A binder for this site on cysteine-rich protein 1, from Ecdysozoa, faced a surface of mixed chemistry. Aromatic side chains, which favor burial, lay among charged ones, which are costly to remove from water, and much of the site was built from loops. All structures and binding effects described here were estimated by computation and would need testing by experiment.

Target sequence: MPFKPVEHPKCPKCGKSVYAAEEMNAGGYKWHKFCFKCELCNKLLDSTNVAPHEAELYCKQCHGRKFGPKGVGFGLDLPINEFQMESTDDSGSIHSTNQSNS

Starting minibinder, 75 residues: SSLYEIYRLMRRAVAENAGKFEPEVVYFLNEVLDLTKMAIEVGFSKREIRELLEGYKQEGAEEAIEILLKVFDAN

Predicted structure:
Amino acid sequence: MPFKPVEHPKCPKCGKSVYAAEEMNAGGYKWHKFCFKCELCNKLLDSTNVAPHEAELYCKQCHGRKFGPKGVGFGLDLPINEFQMESTDDSGSIHSTNQSNS
Amino acid sequence: SSLYEIYRLMRRAVAENAGKFEPEVVYFLNEVLDLTKMAIEVGFSKREIRELLEGYKQEGAEEAIEILLKVFDAN
């Protein structure tokens, strides 16, 4: 009998077929266990720590930072920058002081 | 043998046996190998990799997957 690709769901992360022995479910999609990673921090996830959003996966921390109430309140669609308030106002600041973050 | 070394041996086995299978079966085997490499990179154990390979068996491709398993089990 000739080989015919059996229809399997495709992992949103890599686009390849997901088989039952490896599948993880989140966000209405099936994923490979090894593709079950946070889009931002790239850590491997499981059912206890995953937070899906559309066709992407996040750990709970990154999900809260990107989609949590703090980032959504004013429509400041900043991807990660929750401590940045709406007030980046102004002014062609010309000069910066000497400051170091290393 | 390391898992990466086994992976390379399986890739070679697919290349050496490609003429025995329809192109869509060969494409499937290369997809399985890509997935296997991804699993190795995230730290799956040898046992977990073997379970993965077993899980890829499907009608029409069982002989092809067995080529991979034979290489895997021999190393």
């Amino acid at each position: 009998m000739p080989f015919k690709p059996v229809e399997h769901p495709k992992c949103p992360k890599c686009g390849k077929s997901v088989y039952a022995a490896e599948e993880m479910n989140a966000g209405g999609y099936k994923w490979h266990k090894f593709c079950f990673k946070c889009e931002l921090c790239n850590k491997l996830l499981d059912s206890t720590n995953v937070a899906p959003h559309e066709a992407e996966l996040y750990c709970k921390q990154c999900h809260g930072r990107k989609f949590g109430p703090k980032g959504v309140g004013f429509g400041l669609d900043l991807p990660i920058n929750e401590f940045q308030m709406e007030s980046t106002d102004d002014s062609g600041s010309i000069h910066s002081t000497n400051q170091s973050n290393s | 043998s390391s898992l990466y070394e086994i992976y390379r041996l399986m890739r070679r086995a697919v290349a050496e046996n490609a003429g025995k299978f329809e192109p869509e079966v060969v494409y499937f085997l290369n997809e399985v190998l890509d997935l296997t490499k991804m699993a190795i990179e995230v730290g799956f154990s040898k046992r977990e990799i073997r379970e993965l390979l077993e899980g890829y068996k499907q009608e029409g491709a069982e002989e092809a997957i067995e080529i991979l398993l034979k290489v895997f089990d021999a190393n």

The starting design met the target mainly through helices 2 and 3 and their adjoining loops. Binder residues E24, V25, F28, Q58 and A61 gathered around target F3, while binder L35, M38, A39, V42, F44 and L52 surrounded target F34. Each variant was made from the best design so far and compared with it.

## Variant 1: E24→G/L35→R

Computed against the starting design, E24→G/L35→R was positive for binding. On binder helix 2, L35 had rested against target K16, H32 and F34. Arginine kept the F34 contact, lay against target Y19, hydrogen-bonded to the backbone of target S17 and formed a salt bridge with target E22. In the preceding loop, glycine gave up most of the contact that E24 had made with target F3, and elsewhere binder V42 and F44 reached target L44.

The new charge pair plausibly helped, although this variant did not separate the edits. Both were carried forward.

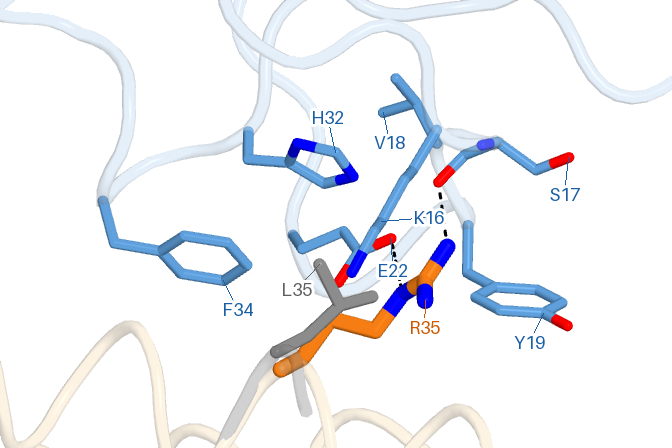
L35→R near target S17, Y19, E22 and F34, with the old side chain in gray, the new one in orange and target residues in blue. Each close-up shows one of several predicted models, with close polar atoms joined by dashes; some don't hold up in repeat predictions, and the text doesn't count them.

## Variant 2: R35→W/Q58→W

When R35→W/Q58→W was tried, modelled binding dropped sharply. The binder could no longer be placed reliably on the target, and the edits were discarded. Tryptophan could not reproduce the salt bridge from binder R35 to target E22, and a bulky ring in place of Q58 on helix 3 may have crowded its neighbor, target F3.

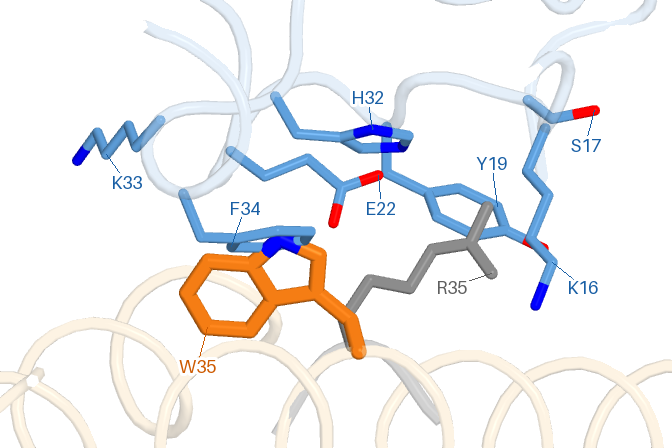
R35→W laid onto the earlier design's pose, near target Y19, E22, H32 and F34.

## Variant 3: R35→L/E48→S

Incorporating R35→L/E48→S was predicted to reduce affinity. Leucine touched target K16, Y19, H32 and F34 but offered no polar group to target E22 or S17, a likely cost. Binder M38 gained contact with target K16, while binder F44 lost target L44. Position 48, on helix 3, had no lasting target contact before or after. Neither edit was kept.

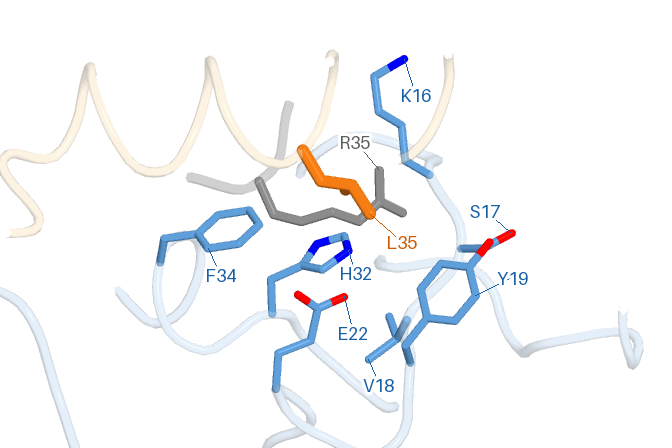
R35→L beside target K16, Y19, H32 and F34.

## Variant 4: R35→L

The predicted grip of the R35→L variant loosened greatly, and no dependable binding mode emerged. This edit isolated the arginine, suggesting that hydrophobic contact could not replace its bonds to target E22 and S17. The contacts did not explain why leucine had cost less alongside E48→S. Binder R35 stayed.

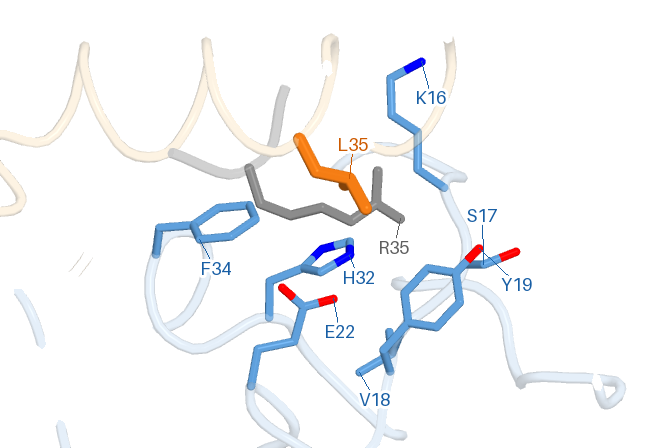
R35→L with target S17, Y19, E22 and F34.

## Variant 5: R35→V

Against the best design so far, R35→V was computed to be strongly negative for binding. The arrangement of the complex became uncertain, and the edit was dropped. Valine is short, uncharged and branched close to the backbone, so it presumably could not span the distance to target E22, and it may also have suited helix 2 poorly.

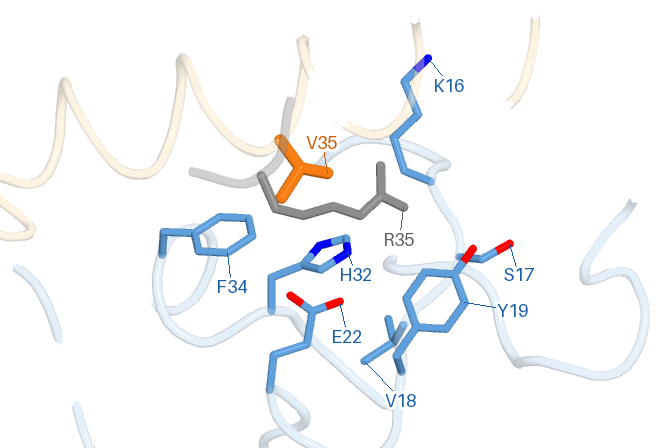
R35→V facing target S17, E22, H32 and F34.

## Variant 6: Y56→H

With Y56→H, binding to the target fell steeply in the model. From binder helix 3, Y56 had lain against target Y19, A21 and E22 and hydrogen-bonded to that glutamate. The histidine variant had no well-defined position on the target. Its smaller ring probably could not supply both the packing and the reach of the tyrosine hydroxyl, and Y56 was retained.

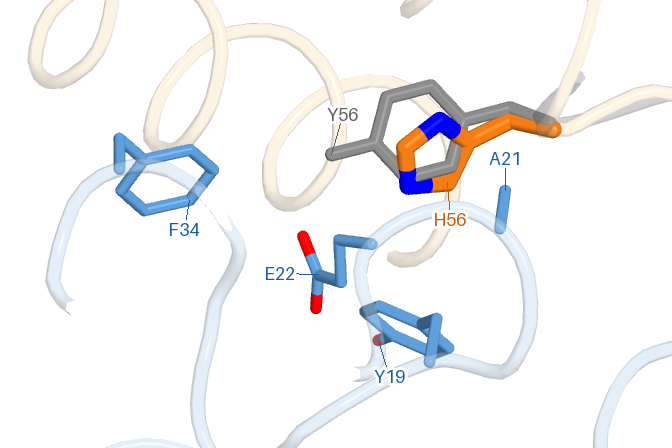
Y56→H superimposed on the earlier design's pose, with target Y19, A21, E22 and F34.

## Variant 7: G24→E/L52→W

Introducing G24→E/L52→W was predicted to reduce affinity severely. Binder G24 had only grazed target F3, and L52 on helix 3 had sat against target E22. Tryptophan may have crowded the polar bonds around that glutamate, but no reliable complex was obtained, and its effect could not be separated from that of the loop edit. Both were set aside.

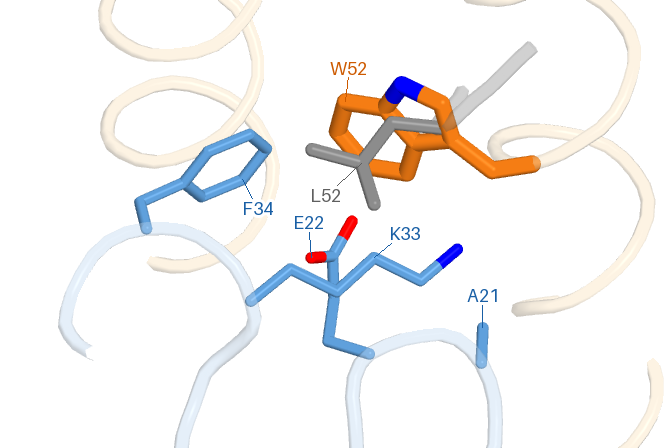
L52→W near target A21, E22, K33 and F34.

## Variant 8: Y56→E

The modelled hold of the Y56→E variant weakened greatly, leaving its placement unresolved. The edit removed the ring that had covered target Y19 and A21 and put a negative charge where the binder had met target E22. Lost packing and charge repulsion were both plausible causes, and tyrosine again remained.

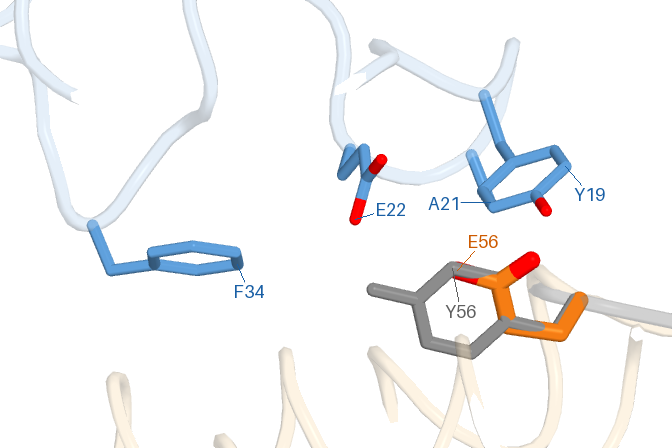
Y56→E laid onto the earlier design's pose, beside target Y19, A21 and E22.

## Variant 9: R35→L/G55→E

The computed effect of R35→L/G55→E on binding was strongly negative, with no trustworthy bound arrangement. Binder G55, on helix 3, had only brushed target A21. Because R35→L alone had already caused a large predicted loss, this variant said little about glutamate at position 55. Neither edit was carried forward.

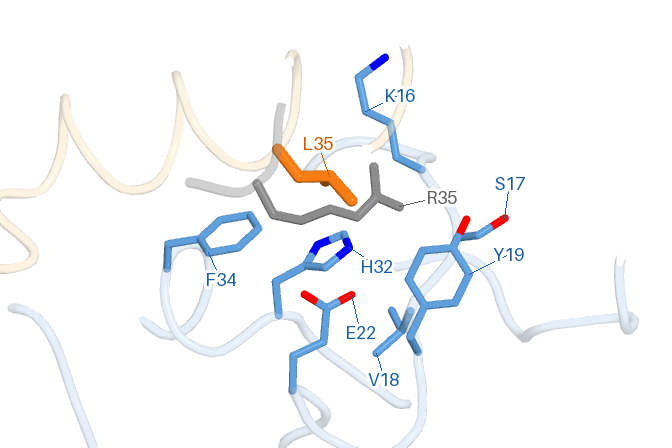
R35→L among target K16, S17, Y19, E22 and F34.

## Variant 10: E5→D

When E5→D was tried, modelled binding rose sharply. Position 5, on binder helix 1, made no persistent target contact with either acid. The difference appeared on helix 3, where binder E59 gained a hydrogen bond to target H8 and packing against target H8 and Y19. These additions may account for the gain, but the contacts did not reveal how shortening a side chain outside the interface produced them. This variant became the best design so far.

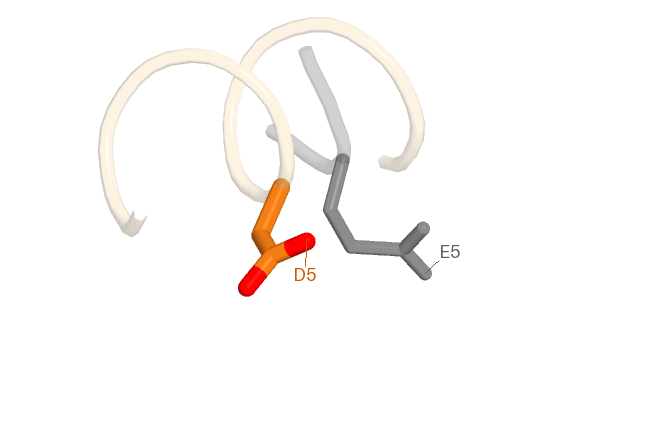
E5→D, with no target residue close enough to be drawn.

## Variant 11: A64→G

Incorporating A64→G left predicted affinity about the same. Neither residue engaged the target from this position on binder helix 4. Glycine generally makes a helix less stable, but no clear penalty appeared here. The edit was not adopted.

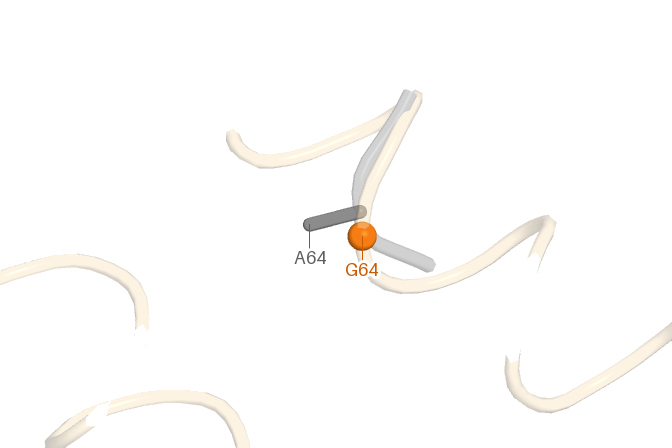
A64→G, with no target residue near enough to show.

## Variant 12: V25→I/F28→D

The predicted grip of the V25→I/F28→D variant loosened markedly. On helix 2, binder V25 had touched target F3, whereas isoleucine met target M1. Binder F28 had spanned target F3, P5 and Y19; aspartate kept only F3, adding a hydrogen bond to its backbone. The binder's own E22 also lost its contacts with target P2 and F3, although binder R35 gained a hydrogen bond to target H32.

The new polar bonds apparently did not repay the disrupted packing. Neither edit could be blamed alone, and both were rejected.

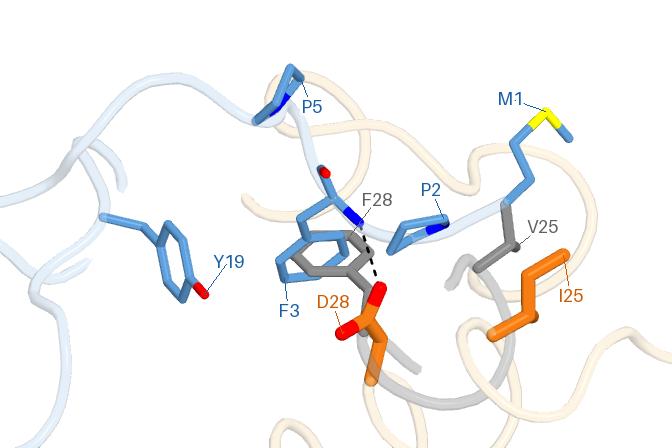
V25→I/F28→D with target M1, P2, F3, P5 and Y19.

## Variant 13: R11→K/K70→E

Computed against the best design so far, R11→K/K70→E was essentially flat for binding. Both positions, on helices 1 and 4, lay outside the interface. Target K16 gained a salt bridge with binder D34 but also came close to the like charge of binder R35. Packing was lost between R35 and target Y19, and between binder E59 and target H8. These shifts may have offset one another, and the edits were not kept.

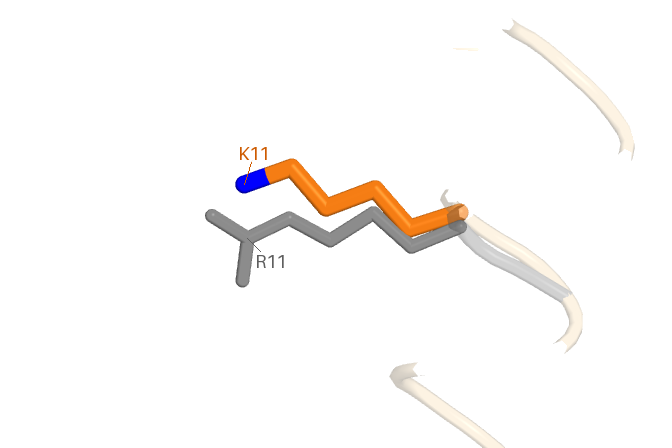
R11→K, with no target residue within drawing distance.

## Variant 14: R11→K/Y27→D

With R11→K/Y27→D, binding held about steady in the model. Neither binder position made a sustained target contact before or after. Although Y27 adjoined F28 on helix 2, exchanging its ring for an acid was tolerated, probably because consecutive side chains in a helix point in different directions. The best design so far was unchanged.

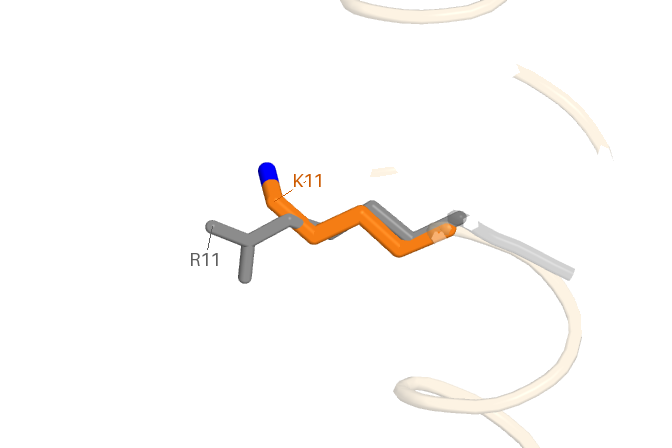
R11→K, shown without target residues because none lies close enough.

## Variant 15: E48→D

Introducing E48→D was predicted to reduce affinity greatly. Neither acid contacted the target steadily, but farther along helix 3, binder E59 lost its hydrogen bond to target H8 and its packing with target H8 and Y19, while binder Q58 gained contact with target F3. The lost contacts were those that had arrived with E5→D, which supported their importance without explaining how position 48 influenced them. E48 was retained.

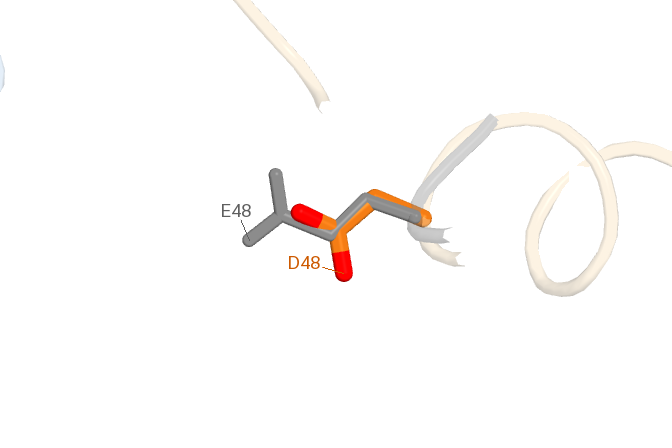
E48→D, with no target residue close enough to appear.

## Variant 16: Y27→D/V71→I

The predicted grip of the Y27→D/V71→I variant tightened. Neither position, on helices 2 and 4, held the target directly. However, binder loop residue P23 took over from binder E22, settling against target P2 and forming a backbone-to-backbone hydrogen bond with target F3. This may have secured the target's N-terminal segment better.

Y27→D had made little difference alongside R11→K, but V71→I had not been examined alone, so neither could be given the credit. Both were carried forward.

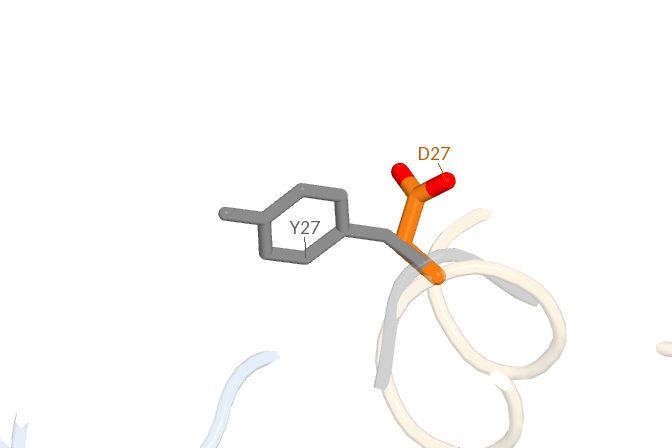
Y27→D, with no target residue near enough to be included.

## Variant 17: F28→S/F44→V

Relative to the best design so far, F28→S/F44→V was computed to be strongly negative for binding. Binder F28 had covered target F3, P5 and Y19, while binder F44, in the loop after helix 2, had leaned on target K33, F34 and L44. No convincing complex remained, possibly because the smaller side chains depleted both hydrophobic patches at once. Both phenylalanines were kept.

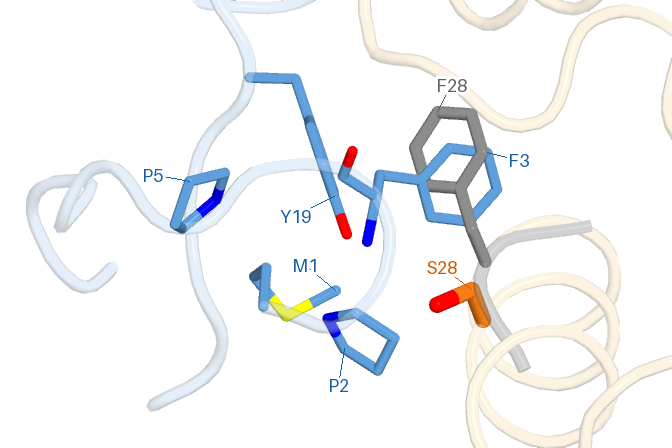
F28→S near target F3, P5 and Y19.

## Variant 18: Y56→E/A61→V

When Y56→E/A61→V was tried, modelled binding fell sharply and the binder's position became uncertain. Binder Y56 had hydrogen-bonded to target E22, and loop residue A61 had nestled against target F3. Y56→E alone had been very damaging in an earlier design and could have accounted for the result, leaving the effect of valine unknown. The pair was discarded.

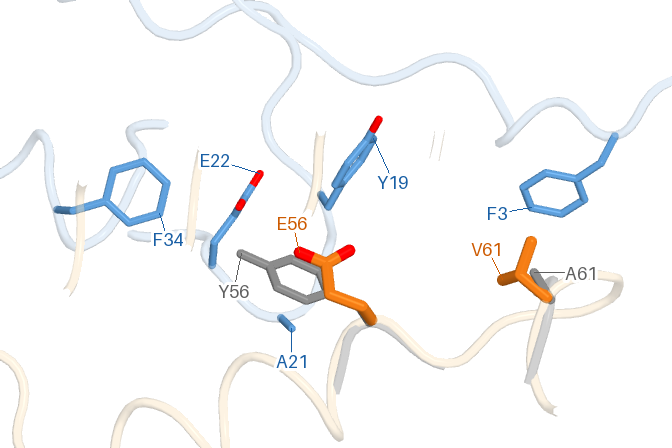
Y56→E/A61→V overlaid on the earlier design's pose, with target F3, Y19, A21 and E22.

## Variant 19: E59→F

Incorporating E59→F was predicted to cut affinity severely. From helix 3, binder E59 had lain against target H8 and Y19 and hydrogen-bonded to H8 and the backbone of target A20. Phenylalanine could form neither bond, and the variant found no reliable placement. The position seemed to need a polar acceptor, although the ring's bulk may also have interfered. The edit was rejected.

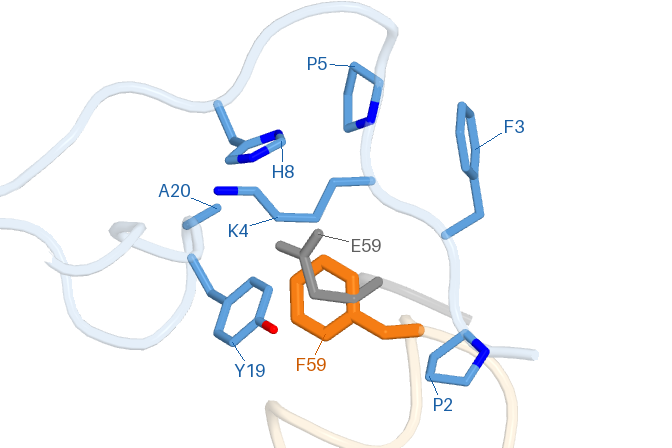
E59→F beside target P5, H8, Y19 and A20.

## The resulting design and its interface

The best design overall was variant 16, which carried E5→D/E24→G/Y27→D/L35→R/V71→I. It was predicted to bind far better than the starting design, through a confidently modelled interface.

Final sequence: SSLYDIYRLMRRAVAENAGKFEPGVVDFLNEVLDRTKMAIEVGFSKREIRELLEGYKQEGAEEAIEILLKIFDAN

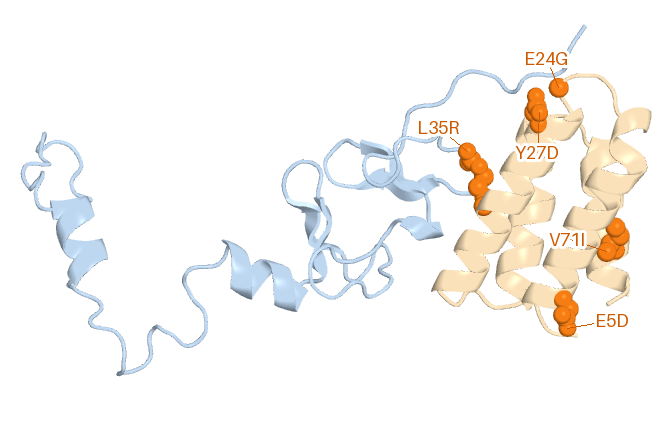
The whole final complex, with the target in pale blue, the binder in pale orange and side chains that differ from the start as orange spheres.

The predictions favored a polar center flanked by hydrophobic packing. At binder position 35 they favored arginine, long enough to pair with target E22 while hydrogen-bonding to target H32 and the S17 backbone. At position 56 they favored tyrosine, whose ring covered target Y19 and A21 while it bonded to the same glutamate. At position 59 they favored glutamate, which reached target H8 and the A20 backbone. Single edits supported each of these preferences.

On one flank, binder V25, F28 and A61 enclosed target F3, with binder P23 bonding to its backbone. On the other, binder M38, V42 and F44 covered target F34, the latter two also reaching target L44. Nonpolar side chains, including the rings at 28 and 44, appeared preferable here, although the evidence came from contacts and paired edits.

The predictions argued against hydrophobic replacements at 35, histidine or glutamate at 56, phenylalanine at 59, and shrinking the flanking rings. They also favored checking even conservative edits outside the interface, since the same shortening of glutamate to aspartate greatly strengthened computed binding at position 5 and greatly weakened it at position 48.